Researcher: How does an antibody grip a surface where charged arginines lie among greasy side chains and exposed backbone? The target is a gamma-glutamylcyclotransferase AIG2-like domain-containing protein from Sphingomonadaceae.

Its sequence is: MRLFFYGTLRPDADTPMARWIAARSIRAEPGEVPGRLYAVPDTRGWYPALVPGSGQVRGVLCDLRLRPGDLARLDTYEGREYRRLALPVRTSAGRVTAQAYIWRKGLPDGPTIGPDFLEWLHGIRGVAYSPSRTSWRQGLRQAQPERI

The starting antibody Fv is: VH: EVQLVESGGGLVQPGGSLRLSCAASGFTIGDYPMNWVRQAPGKGLEWVGEIESFFDDGTTHYAESVKGRFTISRDDSKNSLYLQMNSLKTEDTAVYYCARLPRGLSIKGSGLSLFDPWGQGTTVTVSS VL: DIVMTQTPLSLSVTPGQPASISCKSSQSLVLEGVRTFLNWVLQKPGQSPQRLIYEASNRVSGVPDRFSGSGSGTDFTLKISRVEAEDVGVYYCMQSLDLYTFGQGTKLEIK

Backbone model:
């Protein structure tokens, strides 16, 4: 399965999720997709949101050998803020279609950033979002305002 | 600096039990697959077993030569790996190393399947 | 289980001369024609093992370019173009496709 990662799941990121992806990666190579990045703040660090549009977003194209249930775990982890969609990815070897997790609703709550989340994060000396065991199992962000 | 330090080796009789410890520093032990590798006197390296990261539910795997006798566990609060060795045999005499499967597939795939770091080892002698 | 067989088990080399070590696996270590799960490890006298080569042919950062790995499928080779005194030790191939298995080791000595 081909997935494009541009944030905390990039196999070259220093996060537990990046290592989880790297363990399943047969191939990983730099790539670019159309769109715009926002940074979303959280108490456990920053994570990016890819919004469709003009511009370029840098990331890593991964060919994954997933275990049974891994895709459902990824979809649960990305939560309700993201939708998994197919995008054209440009690489040095050509163009391929891969799936990516795209911001689902409205504008993200955070600043626009440049084309590379990890470069932006390094530039501000920020910390990448890293899940607790609960966040890993229940999703990146659980916005549940009860009847409010 | 990432480091691993083994302890708990010693002399034990055949049929006995021993628990080895491996203390990690400079990284969170539960974020990585952790391994035990042993080396009998004058012999080569032999893989003993692995515990996966807690993102893969801490699943354990063992070499056939130790399956059913050895148990790998991890204590996140102490950042430590353990090897419980039961029903010890003279063939289990070795230096025991703990080793990390390092983080990160680089974009070029470097280092994922090569252990780093290794500890200094702890000696287990099983003798009458 | 994947069996790893190294030859020779011992090698004595004059400084400046080349060395070659063969490693054979009981089954292919290539996954989907892309990844090769063959690694080389060096244990110097009195030291813990250290990384040399991953994915058959890629040197770990800091490993001298006189070390090279080659091969595919079931047959692999480690070459040292010019052996130096610090190269003494035991060289292991290791498969990492299905858990981990080491070869028997090749002891490299200087004449």
């Amino acid at each position: 399965m081909r997935l494009f990662f541009y944030g905390t799941l990039r196999p070259d990121a220093d996060t537990p999720m990046a290592r989880w992806i790297a363990a399943r990666s047969i191939r990983a190579e730099p790539g670019e997709v159309p769109g715009r990045l926002y940074a979303v703040p959280d108490t456990r660090g920053w994570y990016p949101a890819l919004v469709p549009g003009s511009g370029q977003v840098r990331g890593v194209l991964c060919d994954l050998r997933l275990r049974p249930g891994d895709l459902a775990r990824l979809d649960t982890y990305e939560g309700r803020e993201y939708r998994r969609l197919a995008l054209p990815v440009r690489t040095s070897a050509g163009r391929v279609t891969a799936q990516a997790y795209i911001w689902r609703k409205g504008l993200p709550d955070g600043p626009t950033i440049g084309p590379d989340f990890l470069e932006w994060l390094h530039g501000i000396r920020g910390v990448a979002y890293s899940p607790s065991r609960t966040s890993w199992r229940q999703g990146l962000r659980q916005a549940q305002p009860e009847r409010i | 600096e990432v480091q691993l330090v083994e302890s708990g080796g010693g002399l034990v009789q055949p049929g006995g039990s021993l628990r080895l410890s491996c203390a990690a520093s400079g990284f969170t032990i539960g974020d990585y697959p952790m391994n035990w590798v042993r080396q009998a006197p004058g012999k080569g390296l032999e893989w003993v077993g692995e515990i996966e990261s807690f993102f893969d539910d801490g699943t354990t795997h063992y070499a056939e030569s130790v399956k059913g006798r050895f148990t790998i566990s991890r204590d996140d609060s102490k950042n430590s790996l353990y090897l419980q060795m039961n029903s010890l045999k003279t063939e289990d005499t070795a230096v025991y190393y703990c080793a990390r499967l390092p983080r990160g597939l680089s974009i070029k795939g470097s280092g994922l399947s090569l252990f780093d770091p290794w500890g200094q080892g702890t000696t287990v002698t099983v003798s009458s | 289980d994947i069996v790893m067989t190294q030859t020779p088990l011992s090698l004595s080399v004059t400084p400046g001369q080349p060395a070659s070590i063969s490693c054979k696996s009981s089954q292919s270590l290539v996954l989907e024609g892309v990844r090769t799960f063959l690694n080389w490890v060096l244990q110097k006298p009195g030291q813990s093992p250290q990384r040399l080569i991953y994915e058959a042919s890629n040197r770990v950062s800091g490993v001298p370019d006189r070390f090279s790995g080659s091969g595919s499928g079931t047959d692999f080779t480690l070459k040292i173009s010019r052996v130096e005194a610090e190269d003494v030790g035991v060289y292991y191939c290791m498969q990492s496709l299905d858990l981990y298995t080491f070869g028997q080791g090749t002891k490299l000595e200087i004449k």

Modeller: Every structure and every mutation's effect here is inferred from computation, not measured. H: and L: mark the binder's heavy and light chains, each numbered sequentially; unprefixed residues are the target's. Only improvements carry forward into the working design.

Researcher: Take H:p.Pro102Leu and H:p.Leu112Tyr in CDR-H3, with L:p.Ser96Gly in CDR-L3. H:Leu112 grazes Ala22 and Ala23; the others lack steady contacts. Does the variant hold on as well?

Modeller: Better, in the prediction, so it becomes the working design. No new residue makes lasting contact, though H:Leu105 gains Ala28. The benefit may come through loop shape, and no single mutation can be credited.

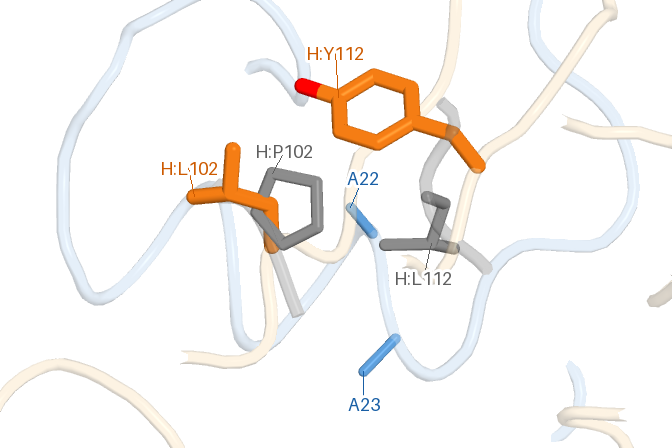
H:p.Leu112Tyr and H:p.Pro102Leu with Ala22 and Ala23; old side chains are gray, new ones orange and target residues blue. Throughout, dashed lines are the polar contacts of just the one model drawn; the description keeps to bonds found in a majority of the models.

Researcher: H:Phe54 in CDR-H2 touches Arg133 and Trp136, and H:Leu105 touches Ser25, Arg27 and Ala28. L:Arg35 in CDR-L1 meets Ile26 and hydrogen-bonds to Ser25's backbone. With H:p.Phe54Asp, H:p.Leu105Ala and L:p.Arg35Tyr, is binding stronger or weaker?

Modeller: Weaker, as modelled. The aspartate pairs with Arg133, the alanine touches Pro11, and the tyrosine covers Ser25 through Arg27. Losing leucine's packing and the hydrogen bond probably outweighs these gains.

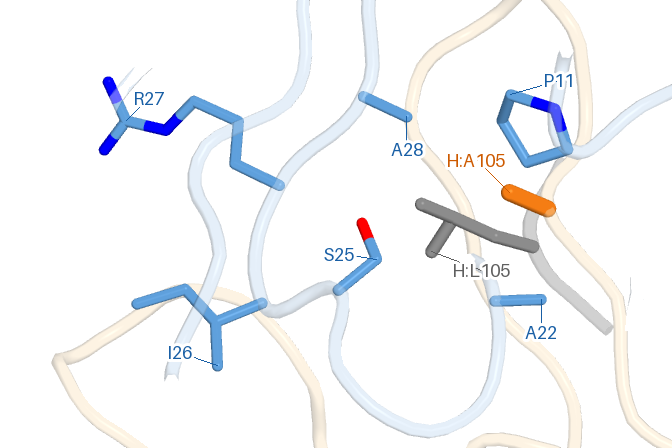
H:p.Leu105Ala with Pro11, Ser25, Arg27 and Ala28.

Researcher: H:Phe55 lies against Pro16, Met17, Pro131 and Trp136. H:Asp56 hydrogen-bonds to Trp20 and forms salt bridges with Arg24 and Arg67. What do H:p.Phe55His and H:p.Asp56Arg do to binding?

Modeller: Predicted binding becomes far weaker, and no reliable arrangement emerges. Placing a positive charge between arginines is a likely cause, though losing phenylalanine may contribute.

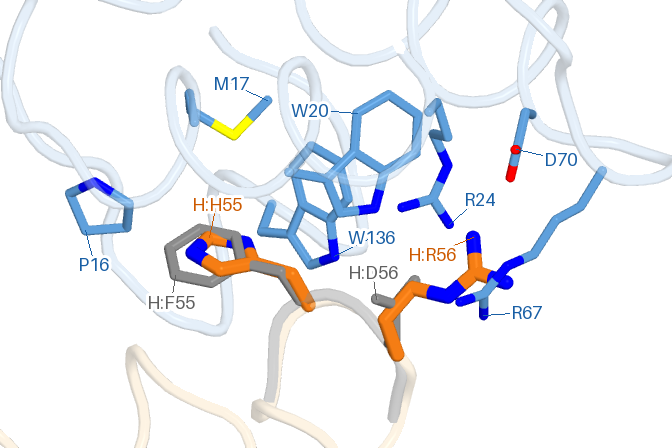
H:p.Phe55His and H:p.Asp56Arg overlaid on the earlier pose, with Trp20, Arg24, Arg67 and Trp136.

Researcher: H:Arg103 touches Ala23 near Arg67, H:Gly104 brushes Ala22, and H:Leu105 rests on Ser25, Arg27 and Ala28. What happens to affinity with H:p.Arg103Asp, H:p.Gly104Asn and H:p.Leu105Val?

Modeller: Computed affinity falls. The aspartate keeps Ala23, the asparagine meets Ala22, and the valine adds Pro11 and Ala22. These contacts don't explain the loss; perhaps the loop needs glycine's flexibility.

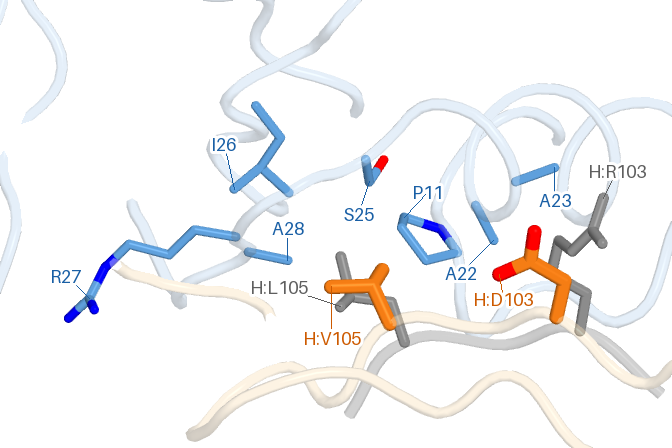
H:p.Leu105Val and H:p.Arg103Asp with Pro11, Ala22, Ala23 and Ala28.

Researcher: H:Tyr32 in CDR-H1 hydrogen-bonds to Arg19, while H:Asp56 bridges Arg24 and Arg67. How would H:p.Tyr32Phe with H:p.Asp56Lys fare?

Modeller: Likely far worse than the working design, with no trustworthy placement. The tyrosine hydroxyl is lost too, but a second collapse with a positive residue at H:56 suggests charge repulsion.

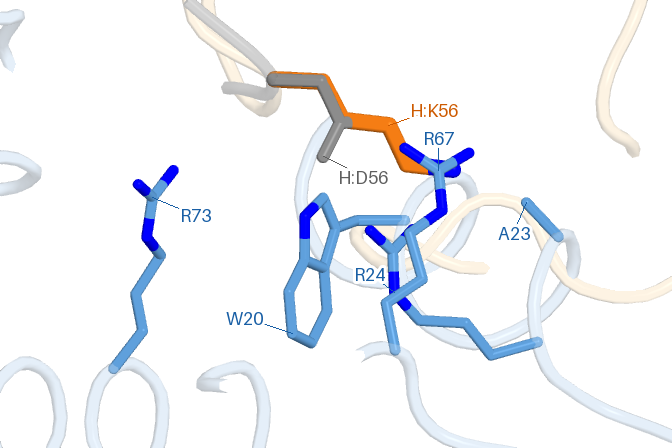
H:p.Asp56Lys overlaid on the earlier pose, with Trp20, Arg24, Arg67 and Arg73.

Researcher: H:Glu52 pairs with Arg67, H:Arg103 touches Ala23, and L:Leu31 touches Ile26. Does the binder hold on as well with H:p.Glu52Gln, H:p.Arg103Ile and L:p.Leu31Ile?

Modeller: No, it is predicted to hold less well. H:Ile103 meets Ala22 and Ala23, and L:Ile31 keeps Ile26, but the neutral glutamine finds no steady partner. The missing salt bridge is the plausible cost.

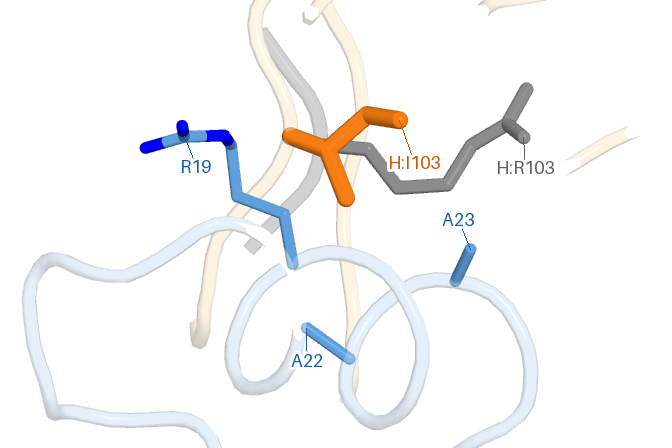
H:p.Arg103Ile with Arg19, Ala22 and Ala23.

Researcher: Consider H:p.Phe55Val, replacing the ring against Pro16, Met17, Pro131 and Trp136, with H:p.Arg103Tyr beside Ala23. Stronger or weaker?

Modeller: Weaker, by prediction. The tyrosine adds Arg19. The valine touches Met17, Trp20 and Trp136 but loses both prolines and a backbone hydrogen bond to Trp136. Either mutation could be responsible.

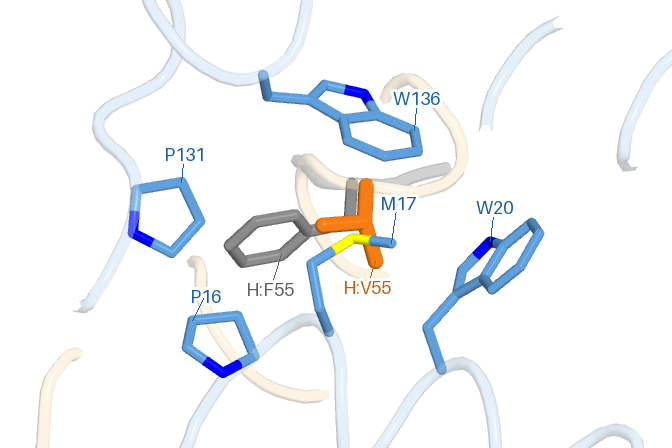
H:p.Phe55Val with Pro16, Met17, Trp20, Pro131 and Trp136.

Researcher: H:Ser110 in CDR-H3 has no stable target partner. What consequence does H:p.Ser110Leu have?

Modeller: Modelled binding is about unchanged, so serine stays. Leucine finds no partner either, which probably explains the indifference.

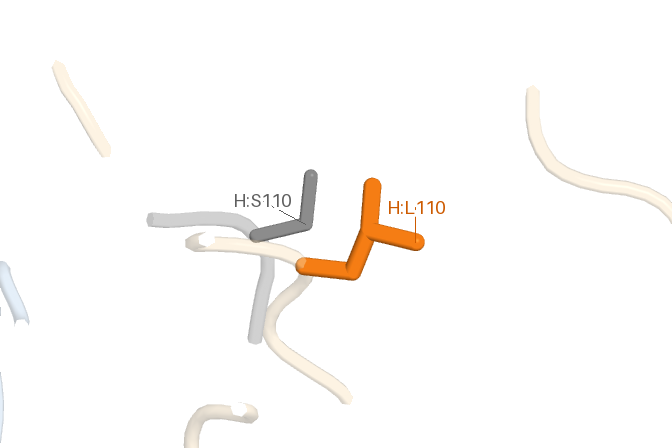
H:p.Ser110Leu, with no target residue close enough to draw.

Researcher: What happens to affinity with H:p.Arg103Ser alone, at the position touching Ala23 near Arg67?

Modeller: Predicted affinity rises sharply, and serine joins the working design. It touches Arg19 and Ala23, with a backbone hydrogen bond to Arg19. H:Gly111 and L:Arg35 gain hydrogen bonds to the backbones of Ser25 and Ala23, respectively. Relieving repulsion from Arg67 probably helps, and a small residue may let the loop settle. Aspartate, isoleucine and tyrosine also remove the positive charge, but they are larger and come with other mutations.

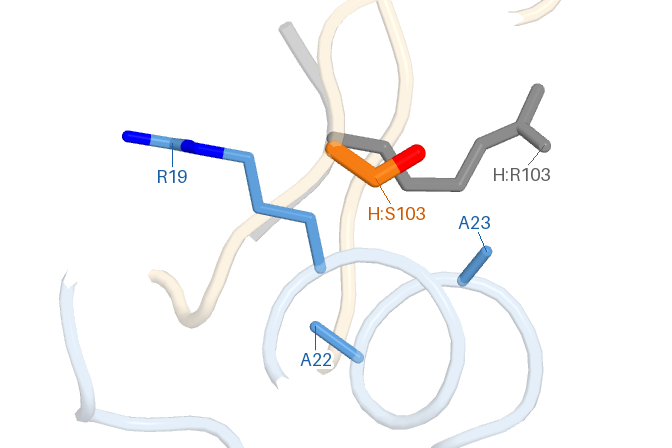
H:p.Arg103Ser with Arg19, Ala22 and Ala23.

Researcher: H:Ser53 skims Trp20. L:Arg35 touches Ile26 and bonds to the backbones of Ala23 and Ser25. How would H:p.Ser53Thr with L:p.Arg35Ser fare?

Modeller: Likely far worse than the working design. The threonine still only skims Trp20. L:Ser35 bonds to Ile26's backbone instead, and H:Gly111 also switches from Ser25 to Ile26. Arginine's reach may keep this stretch aligned, though its effect isn't isolated.

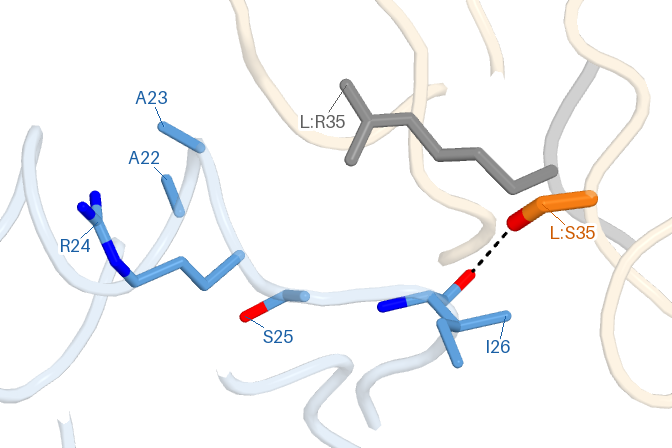
L:p.Arg35Ser with Ala23, Ser25 and Ile26.

Researcher: H:Leu102 now rests against Arg19, and L:Glu32 against Ile26. Does the grip survive H:p.Leu102Gln and L:p.Glu32Ser?

Modeller: Yes, it is expected to hold about as well, so neither is kept. Both contacts become marginal, suggesting that neither contributes much.

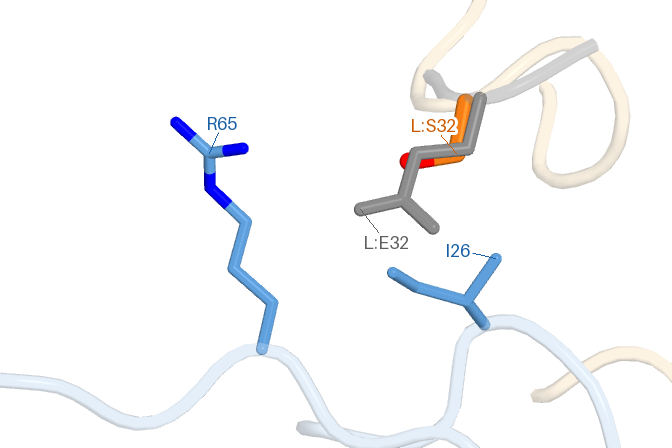
L:p.Glu32Ser with Ile26 and Arg65.

Researcher: H:Glu52 pairs with Arg67, H:Leu105 touches Pro11, Asp12 and Ala28, and L:Arg35 bonds to Ala23 and Ser25. Do H:p.Glu52Leu, H:p.Leu105Gln and L:p.Arg35Tyr give a stronger or weaker binder?

Modeller: A far weaker one, as computed. The glutamine hydrogen-bonds to Ser25, but the leucine hardly reaches Arg67 and the tyrosine keeps only Ile26 packing. Losing the salt bridge and backbone bonds together probably hurts, consistent with earlier steps.

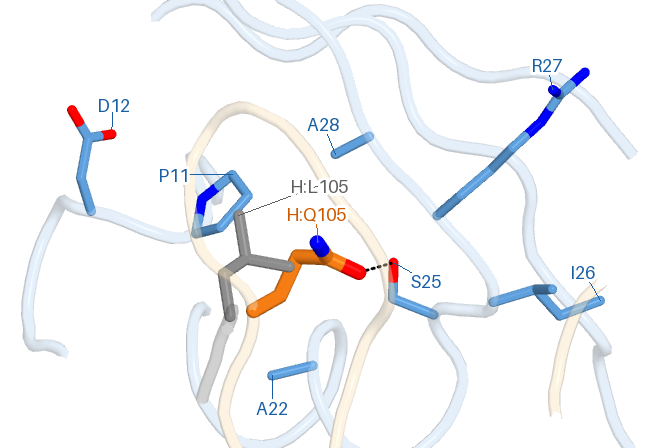
H:p.Leu105Gln with Pro11, Asp12, Ser25 and Ala28.

Researcher: H:Phe55 contacts Pro16, Met17, Trp20, Pro131 and Trp136, while H:Gly111 shares a backbone hydrogen bond with Ser25. What follows from H:p.Phe55Pro and H:p.Gly111Leu?

Modeller: Predicted binding becomes stronger, and both enter the working design. The pose shifts: proline sits against Met17, Trp20 and Arg73, while leucine spans Ala22 and Ser25 through Ala28. That broad packing, where glycine offers no side chain, may drive the gain, but this step cannot separate the two.

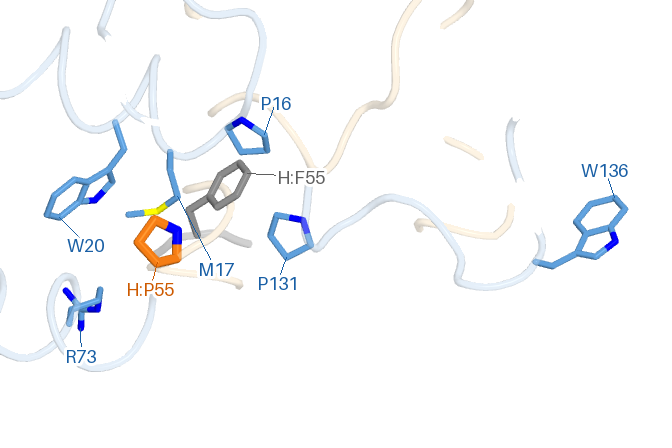
H:p.Phe55Pro with Met17, Trp20, Arg73 and Trp136.

Researcher: In this pose H:Tyr32 bonds to Arg19, H:Leu105 contacts Pro11, Asp12, Ala28 and Val60, and H:Tyr112 touches Ile148. What do H:p.Tyr32Asp, H:p.Leu105Arg and H:p.Tyr112Val do to affinity?

Modeller: Modelled affinity falls. The aspartate pairs with Arg19 and the valine keeps Ile148, but the arginine holds only Ala28. A long charged side chain probably suits leucine's largely nonpolar patch poorly.

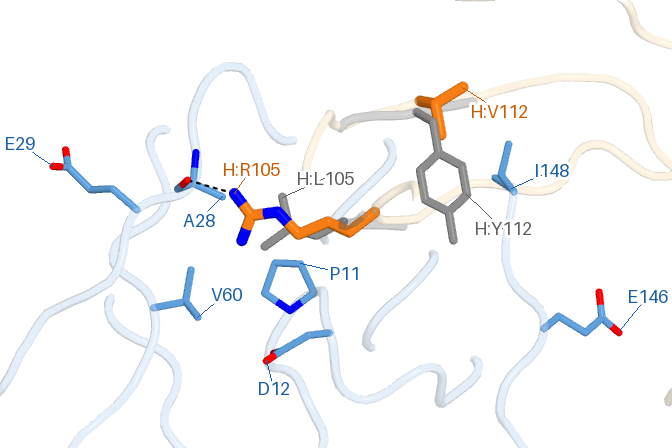
H:p.Leu105Arg and H:p.Tyr112Val with Pro11, Ala28, Val60 and Ile148.

Researcher: H:Leu102 now lies against Glu146 and Ile148. How would H:p.Leu102Met fare?

Modeller: Likely on par with the working design, so leucine stays. Methionine keeps only Glu146, and H:Tyr32 gains a hydrogen bond there. The position seems tolerant.

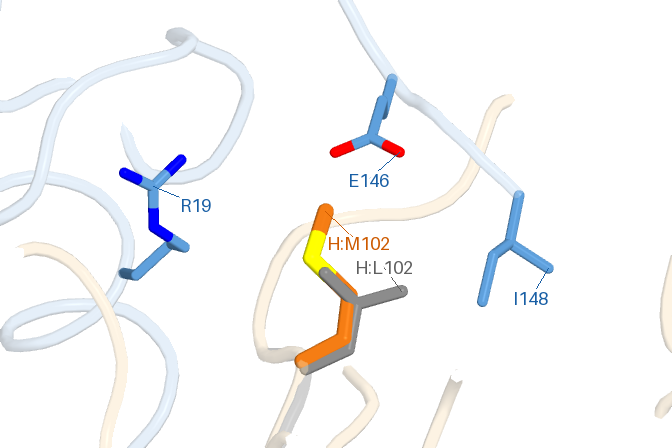
H:p.Leu102Met with Arg19, Glu146 and Ile148.

Researcher: H:Leu111 covers Ala22 and Ser25 through Ala28. Does H:p.Leu111Met hold on as well?

Modeller: No, its predicted hold is weaker. Methionine retains only Ala22 and Ser25, and L:Glu32 loses its salt bridge with Arg65. Leucine's branched shape appears to fit this strand better.

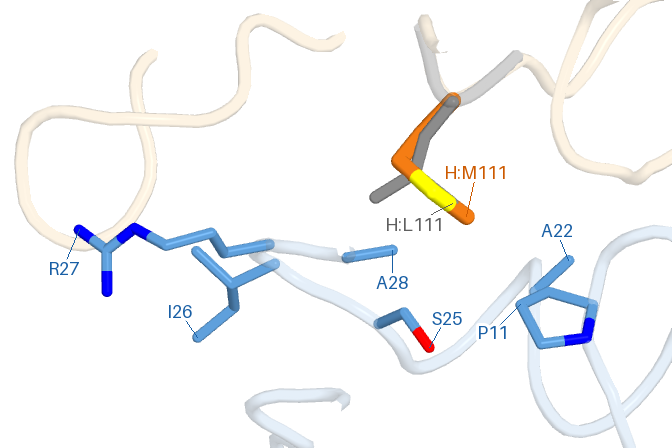
H:p.Leu111Met with Ala22, Ser25, Ile26, Arg27 and Ala28.

Researcher: H:Pro55 touches Met17, Trp20 and Arg73, H:Leu102 touches Glu146 and Ile148, and L:Val34 touches Arg27. With H:p.Pro55Phe, H:p.Leu102Thr and L:p.Val34Glu, stronger or weaker?

Modeller: Neither; predicted binding is comparable, and none is kept. Phenylalanine regains Pro16, Pro131 and Trp136, threonine grazes Arg19, and glutamate pairs with Arg27. Proline therefore seems dispensable, although gains and losses could cancel.

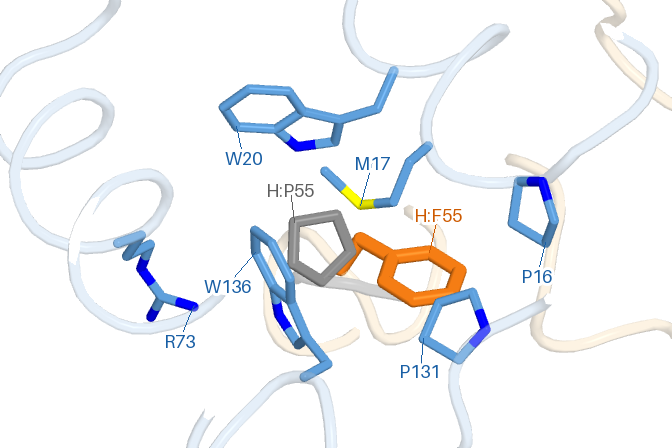
H:p.Pro55Phe with Pro16, Met17, Pro131 and Trp136.

Researcher: Which design is best overall?

Modeller: The one carrying H:p.Phe55Pro, H:p.Pro102Leu, H:p.Arg103Ser, H:p.Gly111Leu, H:p.Leu112Tyr and L:p.Ser96Gly. It is predicted to bind far better than the start, with a confidently modelled interface.

Its sequence is: VH: EVQLVESGGGLVQPGGSLRLSCAASGFTIGDYPMNWVRQAPGKGLEWVGEIESFPDDGTTHYAESVKGRFTISRDDSKNSLYLQMNSLKTEDTAVYYCARLLSGLSIKGSLYSLFDPWGQGTTVTVSS VL: DIVMTQTPLSLSVTPGQPASISCKSSQSLVLEGVRTFLNWVLQKPGQSPQRLIYEASNRVSGVPDRFSGSGSGTDFTLKISRVEAEDVGVYYCMQGLDLYTFGQGTKLEIK

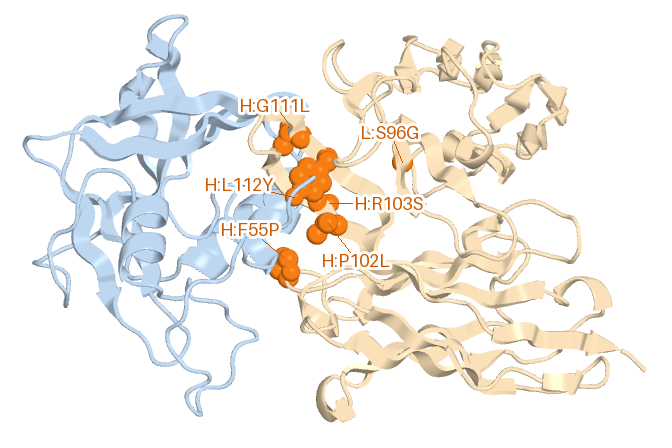
The final complex, target pale blue and binder pale orange, with side chains that differ from the start as orange spheres.

Researcher: What does this target want from a binder?

Modeller: The predictions favor acids facing its arginine cluster: H:Asp56 for Arg24, Arg67 and Arg73, and H:Glu52 for Arg67. They favor leucines at H:105 and H:111, packing around Ala28, and L:Arg35 donating hydrogen bonds to exposed backbone. Small, neutral serine suits H:103. The evidence is cleanest for H:103 and H:111, where single mutations isolate the effect.

At H:55, either proline or phenylalanine can cover the patch around Met17, while H:102 and H:110 appear forgiving. The predictions argue against positive charge at H:56 or H:103, neutralizing H:Glu52, and trading away the leucine packing or L:Arg35's hydrogen bonds, even for a new salt bridge elsewhere.